# Side-chain swaps in an antibody Fv modelled against a NIPSNAP family protein

The target is a NIPSNAP family protein from an Alphaproteobacteria bacterium.

Target sequence: MLYELRTYNAAPGKIDALNARFRDHTCDLFAKHGIGVAGFWINRADPNQLIYICTFQDAAQMESAWATFRDDPDWQKAKGESERDGPLVSSIESVVMDPTDYSTMA

Starting Fv, numbered sequentially along each chain: VH: EVQLVESGGGLVKPGGSLKLSCTASGFTFSKYIMSWVRQTPEKRLEWVAFIFPDGDLIYYPDTVKGRFTISRDNAENTLYLQMSSLKSEDTAIYYCARQGKSTMDYWGLGTTLTVSS VL: DIQMTQSPSSLSASLGGRVTITCKASQDIVYDLAWYQHKPGKGPRLLIHYASRLQPGIPSRFSGSGSGRDYSFSISNLEPEDVATYYCLQDLQGYSFGAGTKLELK

A model of the two together, with the target as the first chain:
């Protein structure tokens, strides 16, 4: 099992629109493309920061899943429509992680 | 075979206007996002515009916004770029490109715009 | 805007040799990186998308790798038809091209 920590810094004033896109479009598209999710959180100290953890079988499946997600016309339309007035996200950070043998997440 | 053929380039004075065309064949044009990209004399590639299949989502960089208009005619398999208020820095080879599954996967040969006094 | 710094601006190598070109993004682009070949009088040719995925019909002597902000492109067993200018493109947010690398033989 492979994990990916993703940190999104929303563009100014865009955190509600970013959450709406995840709620209304992105989560279903993740499931369609085999991108598992352990959870979504807002940083309590910086409410503009959305943090989530994805789960994958291995590195090859992770690469394939992101590639097919990125190329999905339904995703391209959802992204385009939500960003008519500019991007929702200022930056994205990604850390790919292996679980430790004492982790409660399998 | 996918083919994209640009036309309409030429020599224009600053402040002038010109309309580029791109005729598509070998694929279902109405299903694809289409783009214009230009190559400057310094050999830099710069994205200029793109348009969604039904024409309802259109994007420009700030450098051309308000001066350039991308449009499409899906019945004629043709992409257009109407350019106005042309500046010397708009001098470039303009390419028509199709957006495939990942990114721009097929490009035409280009048509040259020169903006000069 | 995401800026792409491509290195080197030009290079020269022998037939049968190997070359490597790099692109550094101004922020994490999460594998949204393509490589193009461009020859005078022709349109750019897509070689690699999603950092490492080879386009159909492109020889396996072309390869790409990288993550985060740092991406590499390599050509092995250089052939005369590889003389061209090569560009990276990020498409995570808008489109930004690297400045290009001119490859010459000998």
């Amino acid at each position: 099992m492979l994990y990916e920590l993703r940190t999104y810094n929303a563009a100014p004033g865009k955190i509600d629109a970013l959450n709406a896109r995840f709620r209304d479009h992105t989560c279903d598209l993740f499931a369609k493309h085999g991108i598992g999710v352990a959870g979504f959180w807002i940083n309590r100290a910086d409410p503009n920061q959305l943090i989530y953890i994805c789960t994958f079988q291995d590195a090859a499946q992770m690469e394939s899943a992101w590639a097919t997600f990125r190329d999905d016309p339904d995703w391209q339309k959802a992204k385009g429509e939500s960003e008519r007035d500019g991007p929702l996200v200022s930056s994205i950070e990604s850390v790919v992680m292996d679980p430790t043998d004492y982790s409660t997440m399998a | 075979e996918v083919q994209l053929v640009e036309s309409g380039g030429g020599l224009v004075k600053p402040g002038g206007s010109l309309k580029l065309s791109c005729t598509a064949s070998g694929f279902t044009f109405s299903k694809y996002i289409m783009s214009w990209v230009r190559q400057t004399p310094e050999k830099r590639l710069e994205w200029v515009a793109f348009i969604f299949p039904d024409g309802d989502l259109i994007y420009y960089p700030d450098t051309v916004k308000g001066r350039f208009t991308i449009s499409r005619d899906n019945a004629e398999n043709t992409l257009y770029l109407q350019m106005s208020s042309l500046k010397s820095e708009d001098t470039a080879i303009y390419y028509c490109a199709r957006q495939g599954k990942s990114t721009m996967d097929y490009w035409g040969l280009g048509t040259t715009l020169t903006v000069s006094s | 805007d995401i800026q792409m710094t491509q290195s080197p601006s030009s290079l020269s190598a022998s037939l049968g040799g190997r070359v490597t070109i790099t692109c550094k993004a101004s922020q994490d682009i999460v594998y949204d990186l393509a490589w193009y070949q461009h020859k005078p009088g022709k349109g750019p040719r897509l070689l690699i998308h999603y950092a490492s995925r080879l386009q159909p019909g492109i020889p396996s002597r072309f390869s790409g790798s990288g993550s985060g902000r740092d991406y590499s492109f390599s050509i092995s067993n250089l052939e005369p038809e590889d003389v061209a200018t090569y560009y990276c493109l990020q498409d995570l947010q808008g489109y930004s091209f690297g400045a290009g690398t001119k490859l010459e033989l000998k």

All structures and binding outcomes here are computed rather than measured, and may be mistaken.

1. The first variant is heavy L57I + light L92A. Heavy L57, in CDR-H2, lies against target G80, E81 and R84, while light L92, in CDR-L3, only grazes target K79 and I92. The result is a large predicted loss. No reliable binding pose emerges, so contacts cannot explain it. Branching nearer the backbone may fit poorly at heavy 57, but the shortened light 92 could also be responsible.

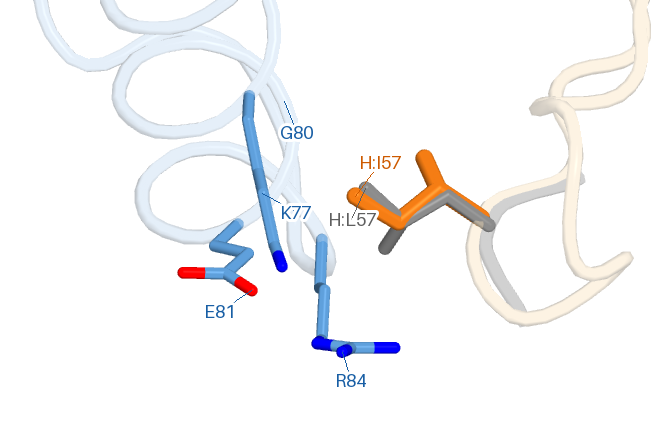
Heavy L57I laid onto the baseline pose near target K77, G80, E81 and R84, with the old side chain gray, the new one orange and target residues blue. Dashes in these pictures mark polar contacts in a single prediction; the description keeps to bonds found in a majority of the models.

2. In light D28Q + light Q93L, both original residues hydrogen-bond to the backbone of target strands or loops: D28 (CDR-L1) at S94 and Q93 (CDR-L3) at V89. Predicted binding is essentially unchanged, and the baseline stands. Light Q28 keeps its bond and rests on target E93 and S94, while light L93 trades its bond for packing against target V89 and S91. Light Q27 loses its bond to target S90, and light V30 leaves target I92. New packing may roughly offset these losses.

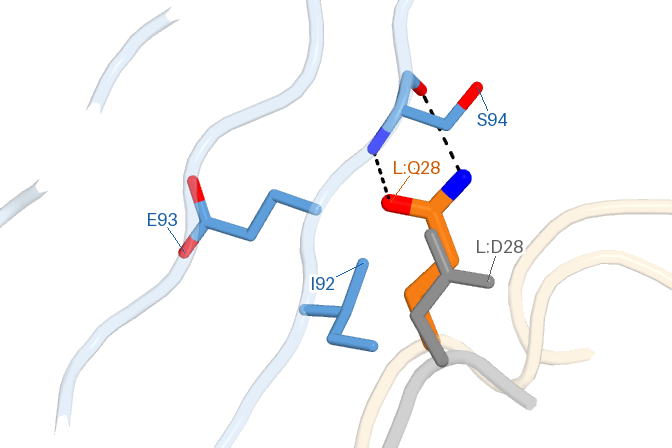
Light D28Q beside target I92, E93 and S94.

3. Heavy S102T + light Y50S alters a CDR-H3 serine that brushes target D71 and a CDR-L2 tyrosine that covers the helical target residues E63, W66, A67 and R70. This variant underperforms badly in silico. Heavy T102 still only brushes D71, and light S50 retains just a faint contact with R70. Removing the broad aromatic surface is the likeliest cause, although the threonine may contribute.

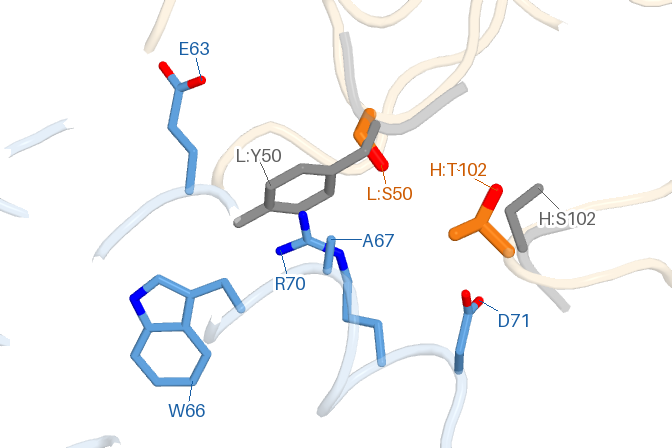
Light Y50S and heavy S102T with target E63, W66, A67, R70 and D71.

4. Next comes heavy I33R + heavy D54E. I33, in CDR-H1, scarcely reaches target Q76, and D54, in CDR-H2, has no stable partner. The pair gives a predicted gain and becomes the baseline. Heavy R33 now lies against Q76, and heavy E54 forms a salt bridge with target K77. Heavy L57 also picks up K77, and light V30 picks up target S94. Both longer side chains appear to span gaps, though their contributions cannot be separated.

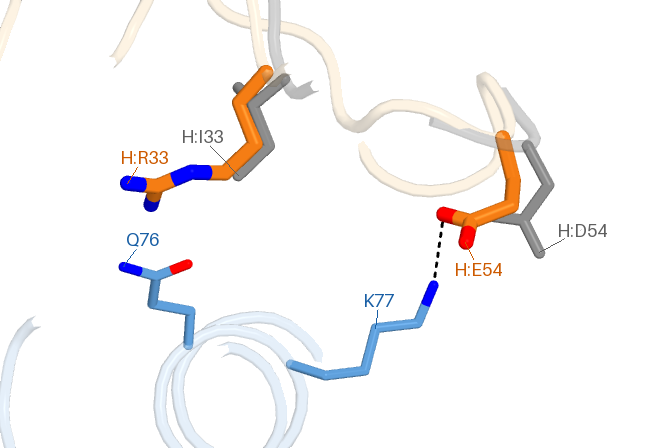
Heavy I33R and heavy D54E facing target Q76 and K77.

5. Heavy D56Y + light D91K replaces two aspartates. Heavy D56, in CDR-H2, bridges to target K77 and has a backbone hydrogen bond with target R84; light D91, in CDR-L3, now only skims target R70. A large predicted loss follows, with no trustworthy pose. Both swaps remove negative charge near basic target residues, and the lysine may additionally repel R70.

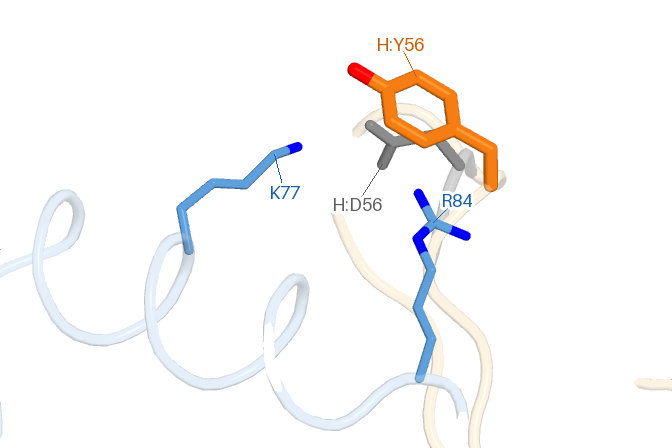
Heavy D56Y laid onto the baseline pose near target K77 and R84.

6. Heavy D56E + heavy K101R preserves both charges. D56 engages target K77 and R84, and K101, in CDR-H3, leans on target D71. The variant underperforms the baseline in silico. Heavy R101 gains a salt bridge to D71 and heavy E56 keeps one to K77, but the R84 bond disappears, and heavy E54 and L57 both lose K77. The longer glutamate may unsettle CDR-H2 by more than the new bridge repays.

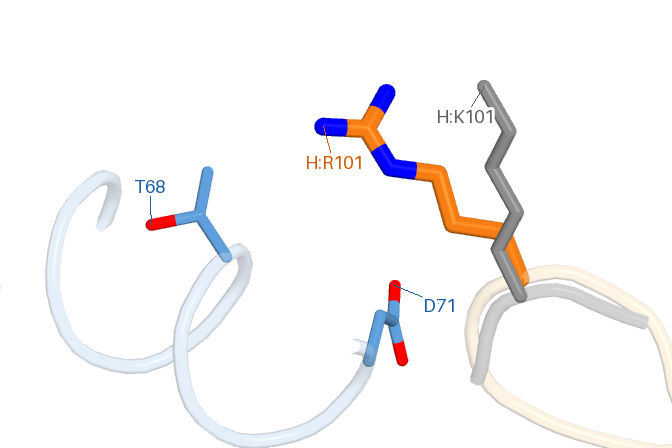
Heavy K101R with target T68 and D71.

7. Heavy K101H + light D32E changes the lysine resting on target D71 and a CDR-L1 aspartate that contacts target R70 and forms a salt bridge with it. This combination outperforms the baseline in silico, and both swaps are carried forward. Heavy H101 hydrogen-bonds to D71, and light E32 preserves the R70 interactions. Light S52 gives up a bond to target E63, and light L92 loses packing against target I92. A compact, directional donor may suit D71 better than a flexible lysine, or the glutamate may meet R70 more comfortably.

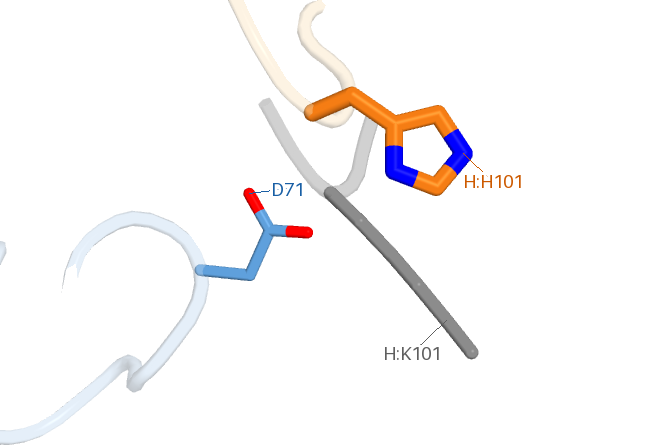
Heavy K101H beside target D71.

8. The swaps here are heavy D56S + light Y31F. Heavy D56 holds target K77 and R84 while sitting near the like-charged target E81; light Y31, in CDR-L1, lightly touches target V96. The predicted loss is large, and the complex cannot be placed with confidence. Serine would relieve repulsion from E81 but forfeit the K77 bridge, which may matter more. The missing tyrosine hydroxyl is not ruled out as a cause.

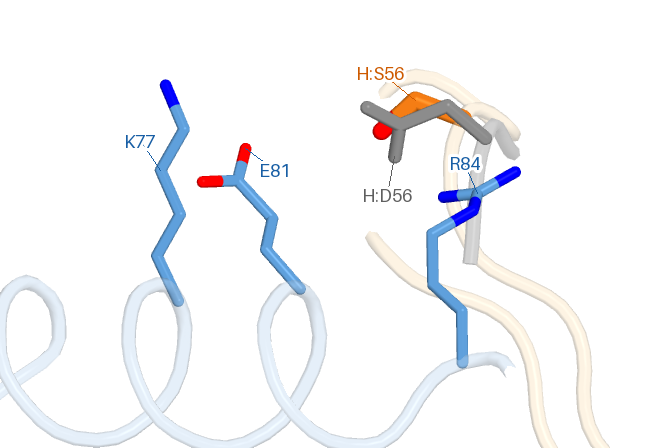
Heavy D56S among target K77, E81 and R84.

9. In heavy S102T + light D28T, the serine has only a marginal contact with target R70, and the aspartate lies along target E93 and bonds to the target S94 backbone. In silico, the variant falls far below the baseline. Heavy T102 settles against R70. Light T28 shifts to target I92 and loses the S94 bond, light Q93 gains a backbone partner in target S90, and light Y50 slips off target E63. Threonine may be unable to reach the bond that aspartate and glutamine both make, but heavy S102T is again a possible contributor.

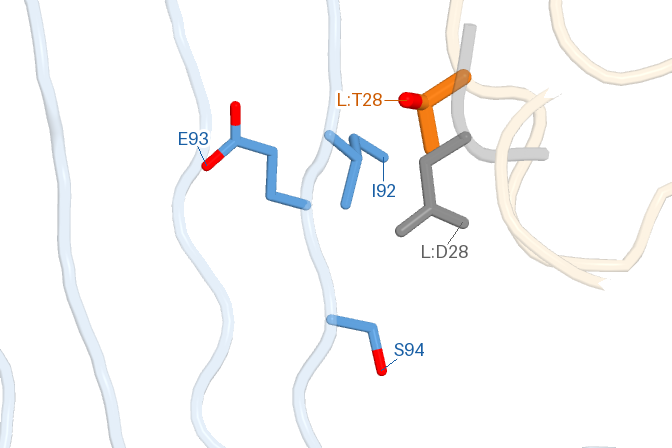
Light D28T beside target I92, E93 and S94.

10. Light D28F + light E32K changes two CDR-L1 acids, the first bonded to the target S94 backbone and the second paired with target R70. The outcome is a large predicted loss without a dependable pose. The phenylalanine side chain cannot hydrogen-bond, and lysine places positive charge beside an arginine, so either swap could plausibly disrupt binding.

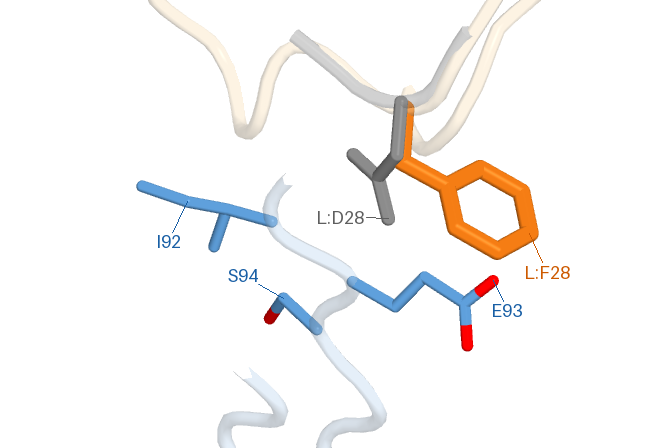
Light D28F laid onto the baseline pose near target I92, E93 and S94.

11. Light V30D + light R53F concerns a CDR-L1 valine nestled against target I92 and S94, and a CDR-L2 arginine that contacts target E63 and A67 and bridges to E63. The variant strongly underperforms in silico. Light D30 finds a salt bridge with target R6 but approaches the acidic target E4, while light F53 keeps the packing without the bridge. Heavy R33 gains a hydrogen bond to target Q76, yet light D28 loses its S94 bond and heavy D56 its R84 bond. Charging a nonpolar contact and removing an ion pair may together shift the whole interface.

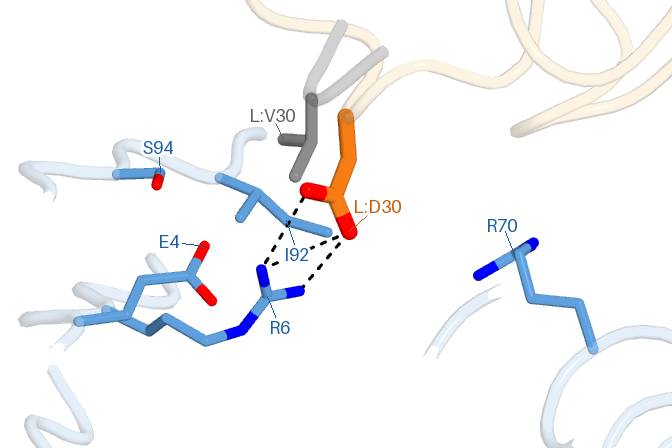
Light V30D with target E4, R6, R70, I92 and S94.

12. Heavy R33F + heavy S102T replaces the arginine lying on target Q76 and the serine at the edge of target R70. A large predicted loss results. Heavy F33 still contacts Q76, and heavy T102 makes backbone hydrogen bonds with target R70 and D71. However, heavy H101 loses its D71 bond and light R53 lets go of target E63, which light S52 now bonds instead. Heavy S102T has accompanied large losses with three different partners, suggesting that its extra methyl is unwelcome, although it is never tested alone.

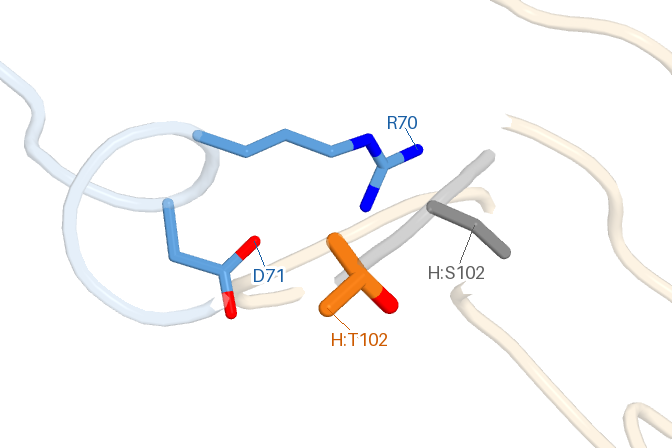
Heavy S102T with target R70 and D71.

13. Heavy R33H + heavy D56E revisits the arginine on target Q76 and the aspartate between target K77, E81 and R84. It underperforms by a wide margin in silico. Heavy H33 stays on Q76, but heavy E56 merely skims R84, and heavy E54 and L57 lose K77. A backbone bond from heavy S102 to target D71 and packing of light L92 on target I92 do not compensate. The same CDR-H2 neighbours lose K77 in variant 6, which points to the glutamate's added length.

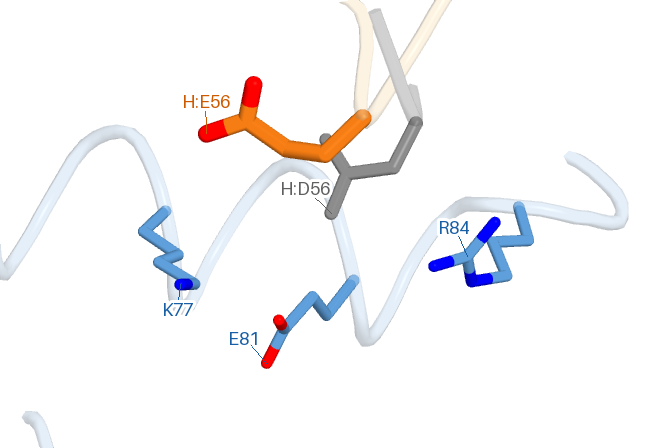
Heavy D56E among target K77, E81 and R84.

14. Heavy Q99I + light Y31R alters a CDR-H3 glutamine with no persistent target contact and the tyrosine that just reaches target V96. The pair produces a large predicted gain and becomes the baseline. Heavy I99 has no stable partner either, and light R31 only grazes target E63. Light Y50 gains contact with target A67, while light R53 loses packing against E63. These small changes do not explain the gain; isoleucine might steady CDR-H3, or arginine might be attracted to E63.

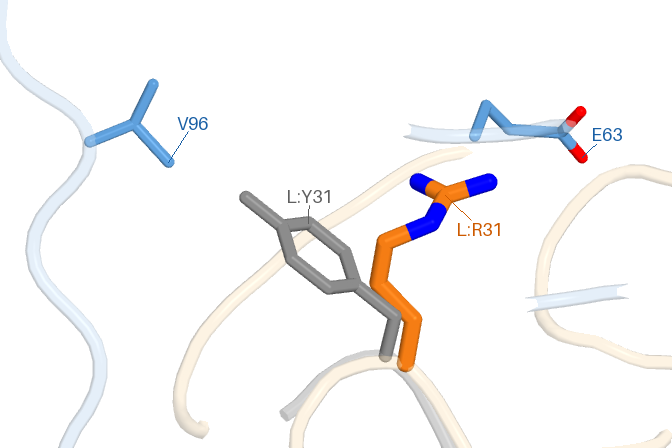
Light Y31R with target E63 and V96.

15. Light Y50F + light L92V trims the tyrosine spanning target E63, W66, A67 and R70, and the leucine weakly touching target K79 and I92. Predicted binding holds level, so the baseline is retained. Both new residues reproduce the old contacts. Together with variant 3, this suggests that the ring at light 50 matters more than its hydroxyl.

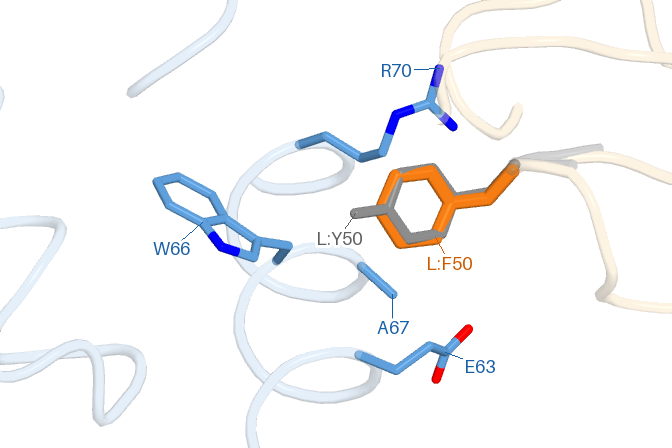
Light Y50F against target E63, W66, A67 and R70.

The best design overall is variant 14, which carries heavy I33R + D54E + Q99I + K101H and light Y31R + D32E. It far outperforms the starting Fv in silico, with a confidently modelled interface.

Final sequence: VH: EVQLVESGGGLVKPGGSLKLSCTASGFTFSKYRMSWVRQTPEKRLEWVAFIFPEGDLIYYPDTVKGRFTISRDNAENTLYLQMSSLKSEDTAIYYCARIGHSTMDYWGLGTTLTVSS VL: DIQMTQSPSSLSASLGGRVTITCKASQDIVRELAWYQHKPGKGPRLLIHYASRLQPGIPSRFSGSGSGRDYSFSISNLEPEDVATYYCLQDLQGYSFGAGTKLELK

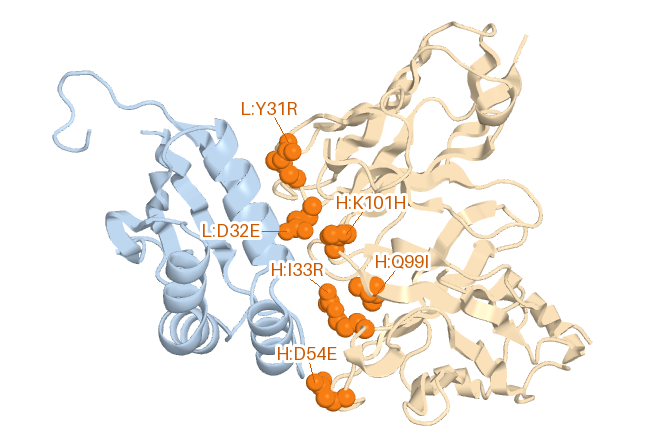
The final complex, with the target pale blue, the binder pale orange and side chains that differ from the start shown as orange spheres.

Against the target surface from Q76 to R84, the predictions favor acids around K77, with glutamate at heavy 54 and the shorter aspartate at heavy 56. Heavy F52, L57 and Y59 supply the packing there, and arginine at heavy 33 reaches Q76. Along the target helix from E63 to D71, they favor an aromatic ring at light 50, acids at light 32 and 91 for R70, arginine at light 53 for E63, and histidine at heavy 101 for D71. The target strand from S90 to S94 appears to want backbone hydrogen-bond partners, such as aspartate or glutamine at light 28, beside a nonpolar light 30. Isoleucine at heavy 99 and arginine at light 31 are favored as a pair, despite little direct contact.

The predictions argue against positive charge at the light-chain positions facing target R70, replacing heavy D56, threonine at heavy 102, a small residue at light 50 and an acid at light 30. Because every swap is made alongside another, each of these preferences remains an inference.